Scientist: The target is a Lactococcus peptidase S24/S26A/S26B/S26C domain-containing protein, with the sequence MMENEKEKTELRHIKISAIINASDEHEPDIKNEQVVGLEPLRGQELENGEYYFIKYQGKKMIRKIYFAENGLMLIRVNPKYPSEYYEFTEDKGKQLVVLAKINIHYKFNK

The starting minibinder is MSEKELEELLEEAKEIAKEIAEILGLDSVKIEEINGYPVRLKITDLSSSNDGIKEFKIEVEEN

Co-folded model of the target and the binder:
């Protein structure tokens, strides 16, 4: 017996999320107009020193995140831009939300 | 889907929709076939309240 239908349903829906970095804030790691990929967080913990797509202060952005004692350091690796400290808070209007991990090697080749 | 793997994930969603429509002058690319499969590909600009980024969703469905 063959299952003709089931082999053909795999194309149903392909969804890919992507970001164009639109600043020099992360040079040299991520260039202006570089496409980067998004990896969903499927319950995974944040990893110290990795890039994340976040929502903070009502805006979506890319930041390199390092752990700190009572918060996170939000880094733009271009030294022209200051580091930012996010202090953990119970004020939900000020909370940082991590949306995805950035895969900067999407365009491949390191 | 094993075969063609779905064609290379429809060829990486047609090379991330032609590298997001050549870094955006173009918010859509008329791609109606990838690897012999008739498809509908759509790029949606999700950029709203962004800081230093532009966000997109690429969807590919059977046509």
């Amino acid at each position: 017996m063959m299952e003709n239908e089931k082999e053909k349903t795999e194309l149903r829906h392909i969804k890919i999320s992507a970001i164009i970095n639109a600043s020099d804030e992360h040079e040299p790691d991520i260039k202006n107009e570089q496409v980067v990929g998004l990896e969903p967080l499927r319950g995974q913990e944040l990893e110290n020193g990795e890039y994340y797509f976040i929502k903070y202060q009502g805006k979506k952005m890319i930041r390199k995140i390092y752990f700190a004692e009572n918060g996170l350091m939000l880094i733009r690796v271009n030294p022209k831009y200051p580091s930012e400290y996010y202090e953990f808070t119970e004020d939900k209007g000020k909370q940082l939300v991590v949306l995805a991990k950035i895969n900067i090697h999407y365009k491949f080749n390191k | 889907m094993s075969e063609k793997e779905l064609e290379e994930l429809l060829e990486e969603a047609k090379e991330i929709a032609k590298e997001i429509a050549e870094i955006l002058g173009l918010d859509s690319v008329k791609i109606e076939e990838i690897n012999g499969y008739p498809v509908r590909l759509k790029i949606t600009d999700l950029s709203s309240s962004n800081d230093g980024i532009k966000e997109f969703k690429i969807e590919v469905e059977e046509n």

Colleague: The structures and binding effects here may be plausible, but all are computed rather than measured.

Scientist: What do E12→D + I20→L do in the binder's first helix?

Colleague: The candidate ranks lower than the start. Binder I20 rests against the target's I20, and leucine loses that contact, perhaps because it branches differently. The shorter D12 also gives up a faint contact with target Y106.

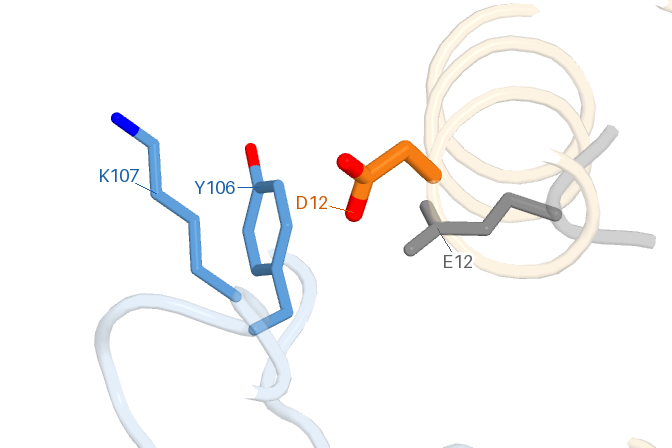
E12→D near target Y106 and K107, with the old side chain gray, the new one orange and target residues blue. The close-ups each come from a single predicted structure, whose polar contacts are dashed; the text follows the consensus of the predictions, so the two can differ.

Scientist: And S49→D + E61→S, in a loop and the third strand?

Colleague: The ranking is essentially unchanged, so the start stays. Binder position 49 bonds to target K60 through its backbone either way, and position 61 only grazes target R12 and H13.

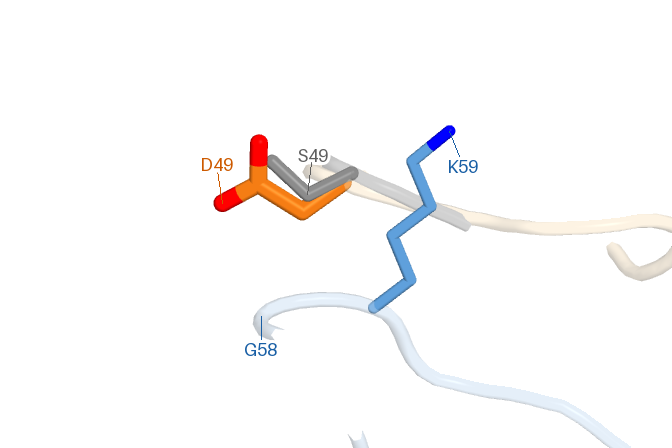
S49→D near target G58 and K59.

Scientist: What about K54→G + K57→F, in that loop and strand?

Colleague: The calculation favors them, making this the best design so far. Where lysine hardly reached the target, F57 lies against target A18, V35 and F108, a nonpolar patch that plausibly suits a ring. G54 keeps its backbone bond to target I20. The pose also shifts, bringing binder L24 onto target F53, so neither mutation gets sole credit.

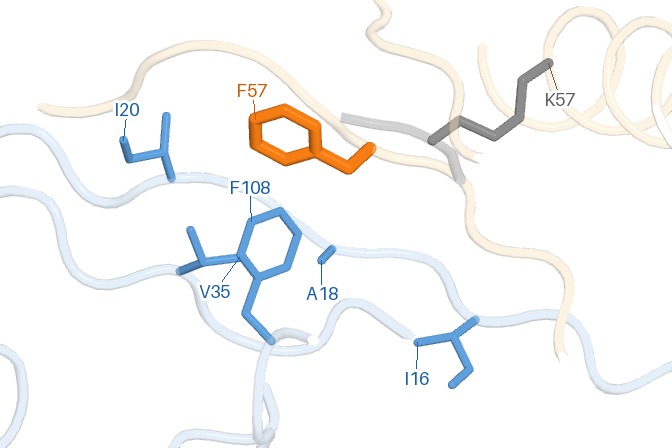
K57→F with target I16, A18, I20, V35 and F108.

Scientist: How does L24→G + N50→D + G52→S + F56→R fare?

Colleague: It ranks far lower, with no reliable binding pose. Binder L24 and F56 both cover target L38 and F53. Removing one side chain and putting a charge in place of the other probably undoes that hydrophobic cluster.

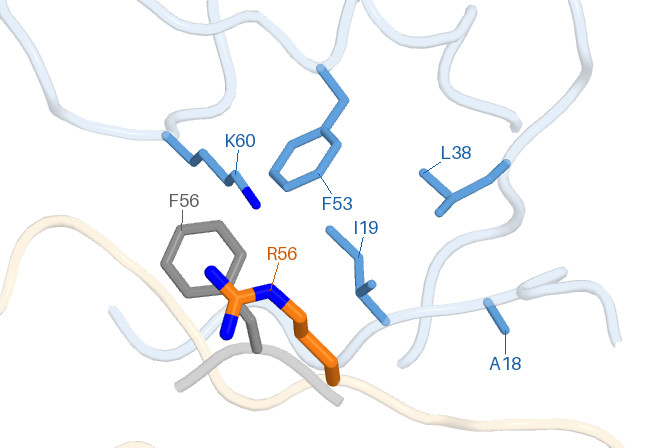
F56→R with target A18, I19, L38 and F53.

Scientist: Take the loop mutations G25→M + S49→D + D51→E, plus I58→V in the strand.

Colleague: They are expected to help, and give the new best design so far. M25 reaches target K55 and L99, which glycine could not. D49 now forms a salt bridge with target K60, and E51 forms one with target K59 while no longer crowding the like charge of target E25. Acids seem suited to these lysines, although S49→D brought no gain in its earlier pairing. V58 sits more loosely against the target.

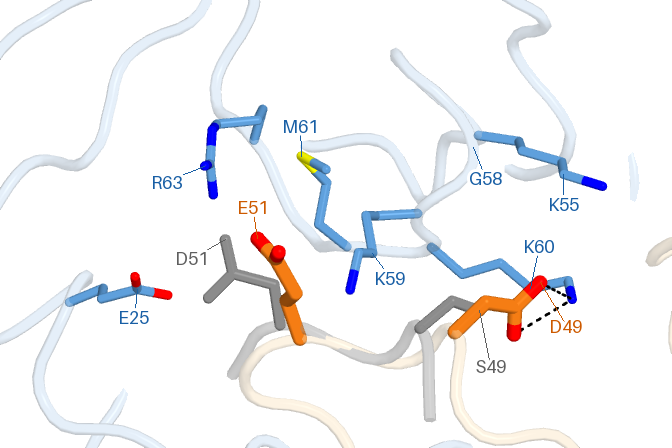
D51→E and S49→D with target E25, K55, K59 and K60.

Scientist: What of D45→E + E55→I, in the second and third strands?

Colleague: That pair is strongly disfavored. E45 retains the salt bridge to target K60, and I55 leans on target I19, moving its backbone bond there from target I20. But the pose shifts: binder D49 stops packing against target K60, and binder E51 approaches the negative target E25. Those changes may outweigh the new contact.

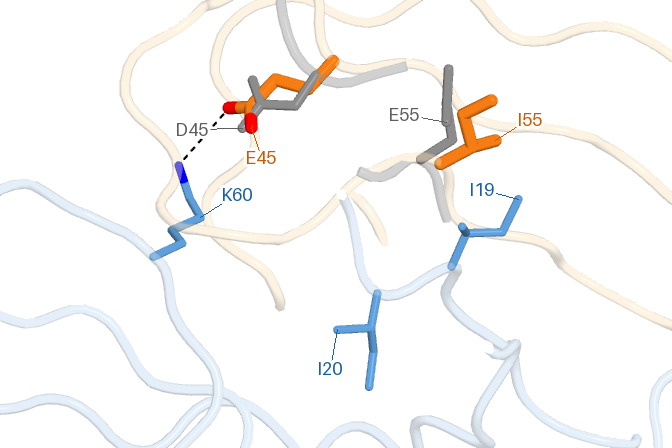
E55→I and D45→E with target I19, I20 and K60.

Scientist: Does E12→Q + I53→V matter?

Colleague: It ranks about level, and is not carried forward. In the loop, V53 still meets target I19, F53 and I62, though it loses K60 and M61. A smaller branched side chain appears tolerable here. Q12, like the glutamate, only brushes the target.

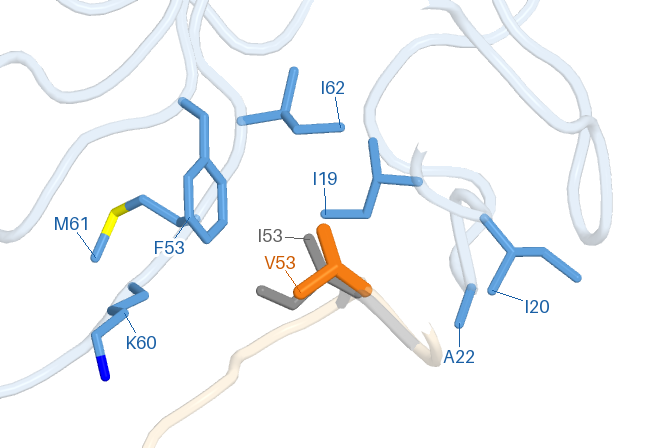
I53→V with target I19, F53, K60, M61 and I62.

Scientist: And E8→K + I20→Q + M25→Y + E51→F?

Colleague: The calculation has no real preference, so the best design so far stands. Q20 hydrogen-bonds to the target backbone at I14 and I16, and Y25 adds target V97, but F51 forfeits the salt bridge to target K59. Gains and losses may cancel. Binder position 8 makes no lasting contact either way.

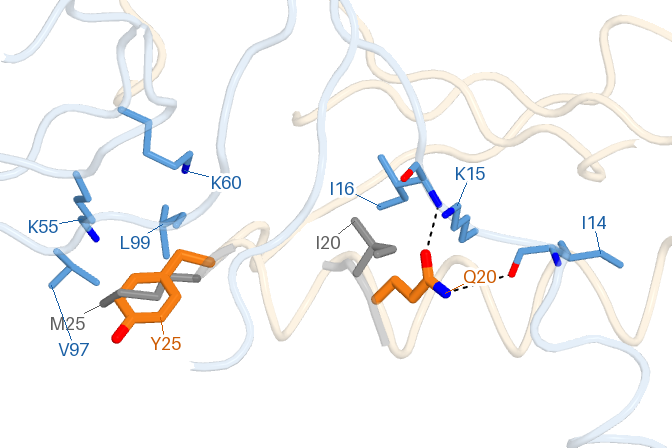
M25→Y and I20→Q with target I14, I16, K55, V97 and L99.

Scientist: What happens with E55→I + E61→S?

Colleague: This candidate ranks higher and becomes the best design so far. I55 again packs against and backbone-bonds to target I19, while the backbone bond at binder position 61 moves from target I14 to H13. The strand appears to pair in a new register, with a nonpolar neighbor for target I19. Both mutations appeared before without a gain, so their context evidently matters.

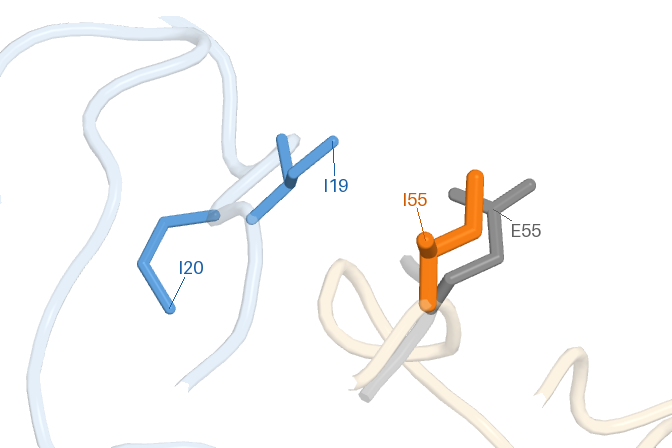
E55→I with target I19 and I20.

Scientist: How about R40→K + D49→S + F57→K + V60→I?

Colleague: They are expected to hurt badly. In the binder's second strand, K40 loses arginine's hold on target F108 and N109. K57 keeps its backbone bond but leaves target I19 and F108, and S49 cannot form aspartate's salt bridges to target K55 and K60. I60's added contact with target I14 apparently cannot compensate.

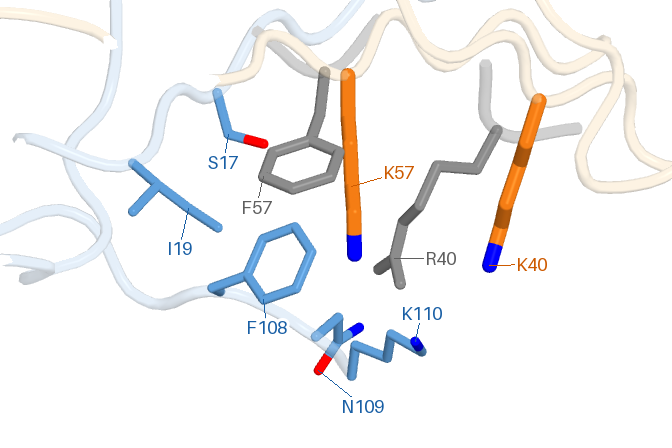
F57→K and R40→K with target S17, I19, F108 and N109.

Scientist: What do I53→Y + E62→K do?

Colleague: The ranking falls a long way. Y53 gains a hydrogen bond to target E25 but leaves target A18 and F53, suggesting the ring fits poorly where isoleucine sat. Near the binder's end, K62 replaces a salt bridge to target R12 with a like charge.

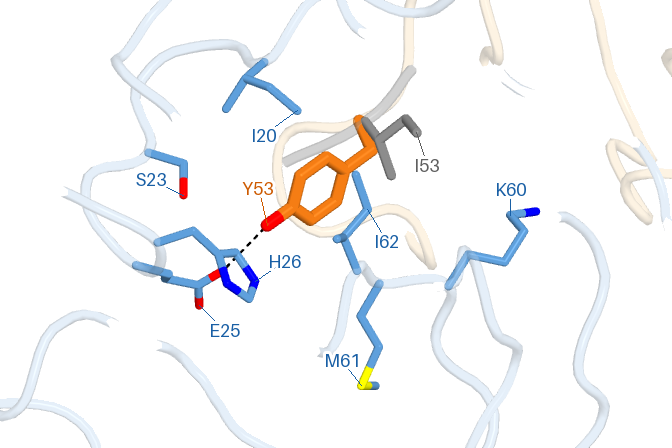
I53→Y with target I20, E25, M61 and I62.

Scientist: And I53→F + F56→R + F57→L + E59→Q?

Colleague: The calculation strongly disfavors them and finds no dependable pose. The binder's I53, F56 and F57 together cover target A18, I19, L38 and F53. Charged R56 is a likely cause, though it is again accompanied by other mutations.

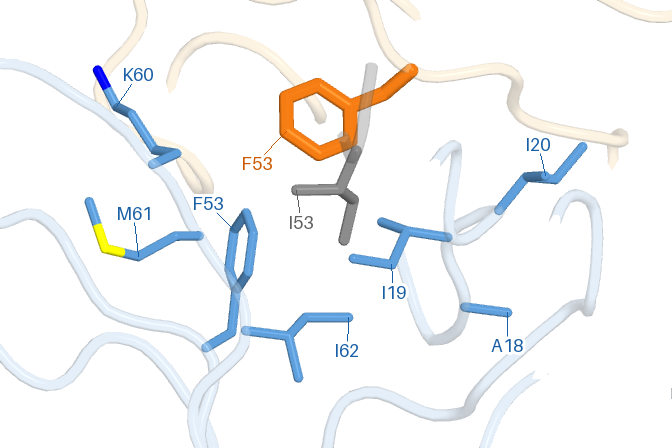
I53→F with target A18, I20, F53, M61 and I62.

Scientist: What about E12→D + F56→Y + E59→D + V60→I?

Colleague: This ranks lower. Y56 keeps phenylalanine's partners, D59 keeps its backbone bond to target K15, and I60 adds target I14. D12 still pairs with target R12 but no longer packs against it. A hydroxyl among nonpolar residues at position 56 may cost something, but the contacts give no clear explanation.

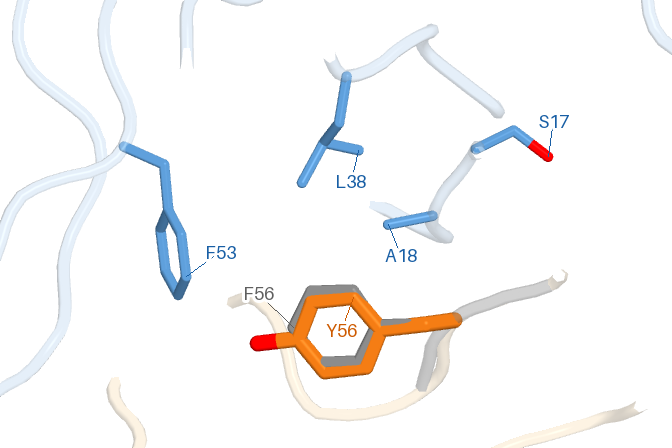
F56→Y with target A18, L38 and F53.

Scientist: Where does D49→S + E51→P + V58→I + N63→E land?

Colleague: Far lower, without a trustworthy pose. Serine removes the charge facing target K55 and K60, and proline, lacking an amide hydrogen, could disrupt the loop's backbone pairing with target K60. The binder's terminal N63, which nestles against target L11, R12 and H13, is replaced too.

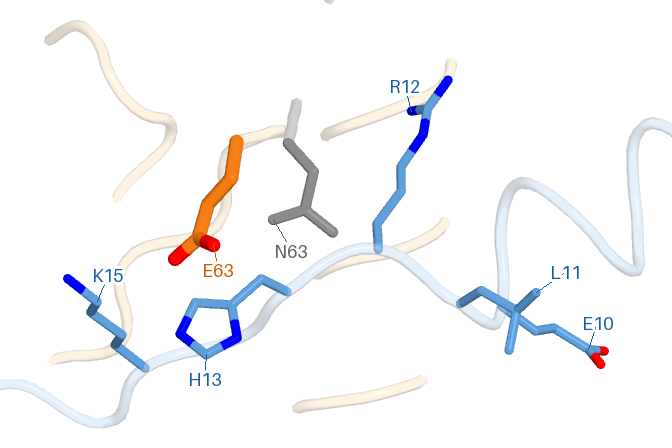
N63→E with target L11, R12 and H13.

Scientist: Consider G52→L + E62→Y.

Colleague: The pair is expected to hurt. L52 loses glycine's backbone bond to target N21, perhaps because the loop needs flexibility there. Y62 lies against target R12 but cannot replace the salt bridge.

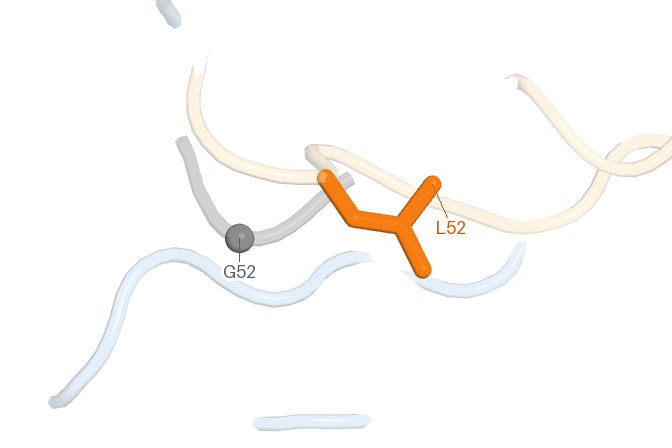
G52→L, with the old binder laid onto the new pose.

Scientist: And L9→Q + D45→Y?

Colleague: These are heavily disfavored, and no convincing pose emerges. Binder L9 packs from the helix onto target R12, and binder D45 pairs with target K60. Losing either the nonpolar contact or the charge could be responsible.

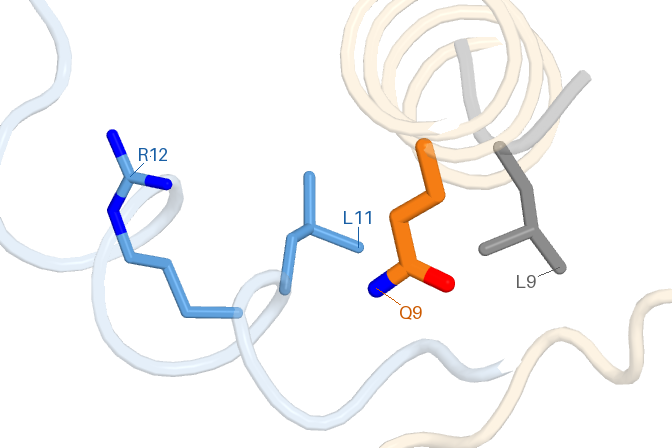
L9→Q with target L11 and R12.

Scientist: What follows from D49→V + E51→W?

Colleague: A lower rank. Both positions leave target K60 and end up near target N21, where V49 makes a hydrogen bond and W51 scarcely touches. The acids probably help hold this loop beside the target's lysines.

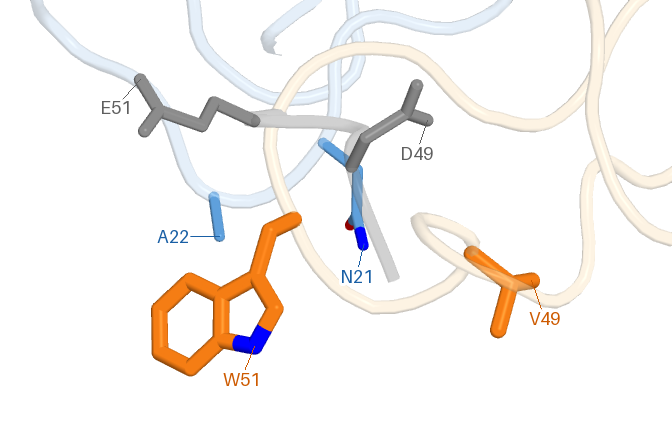
D49→V and E51→W near target N21 and A22, with the old binder laid onto the new pose.

Scientist: How do E8→L + E12→D + R40→Y + I55→F compare?

Colleague: They are expected to hurt considerably. Y40 preserves arginine's contacts and L8 stays clear of the target, but D12 loses target R12. F55 moves from target I19 to I20, and binder I53 loses target I20 and M61, so the larger ring may disturb the strand's register.

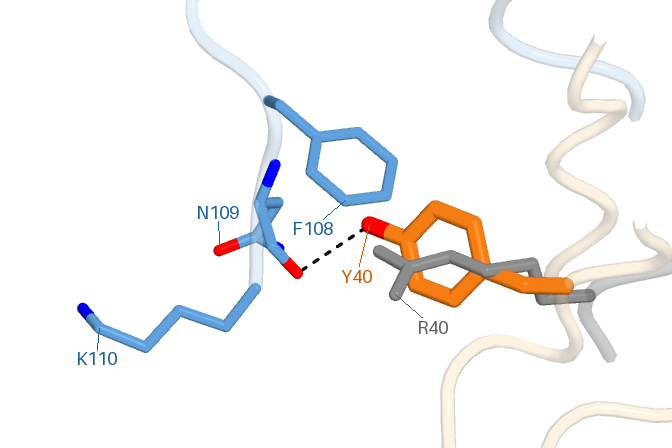
R40→Y with target F108 and N109.

Scientist: And I23→V + F56→A?

Colleague: The candidate ranks far lower, with no credible pose. Both side chains shrink: the helix's I23 touches target P40, and F56 covers target A18, L38 and F53. Alanine probably leaves that patch unfilled.

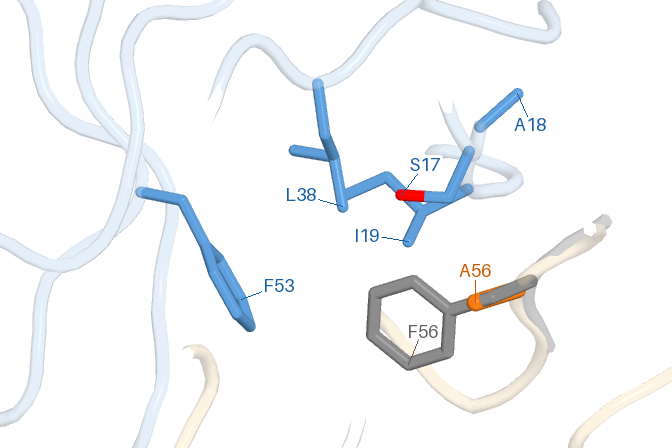
F56→A with target A18, L38 and F53.

Scientist: Which design is best overall?

Colleague: The one carrying K54→G + K57→F, then G25→M + S49→D + D51→E + I58→V, then E55→I + E61→S. It ranks far above the start, with a confidently predicted interface. Its sequence is MSEKELEELLEEAKEIAKEIAEILMLDSVKIEEINGYPVRLKITDLSSDNEGIGIFFVEVSEN

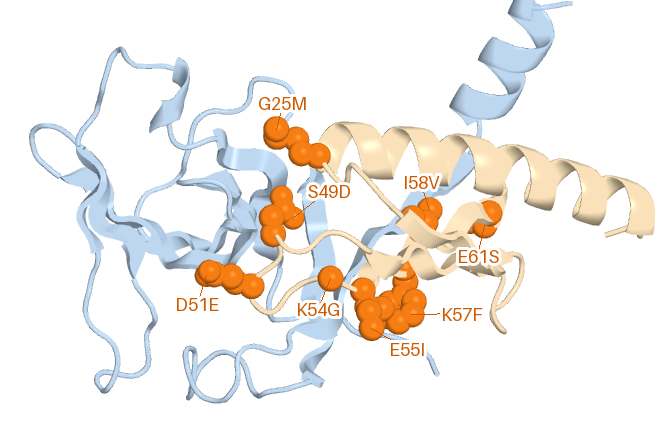
The final complex, with the target pale blue, the binder pale orange and side chains that differ from the start as orange spheres.

Scientist: What does this target want from a binder?

Colleague: The predictions favor a strand and adjoining loop that pair backbone to backbone along target L11 to N21, with nonpolar side chains alongside. That means binder L24 and F56 over target L38 and F53, a branched aliphatic residue at 53, I55 and F57 on target I19, and M25 by target L99. Binder F57 and R40 share target F108.

Around that core, they favor acids facing the target's basic residues: binder D45, D49 and E51 near target K55, K59 and K60, and binder E12 and E62 by target R12.

They disfavor candidates with a charged or tiny side chain at binder position 56, rings at 53, a replacement for G52, or the loss of the acid at 45, 49 or 62. Since the mutations always come in groups, each single-position preference remains an inference.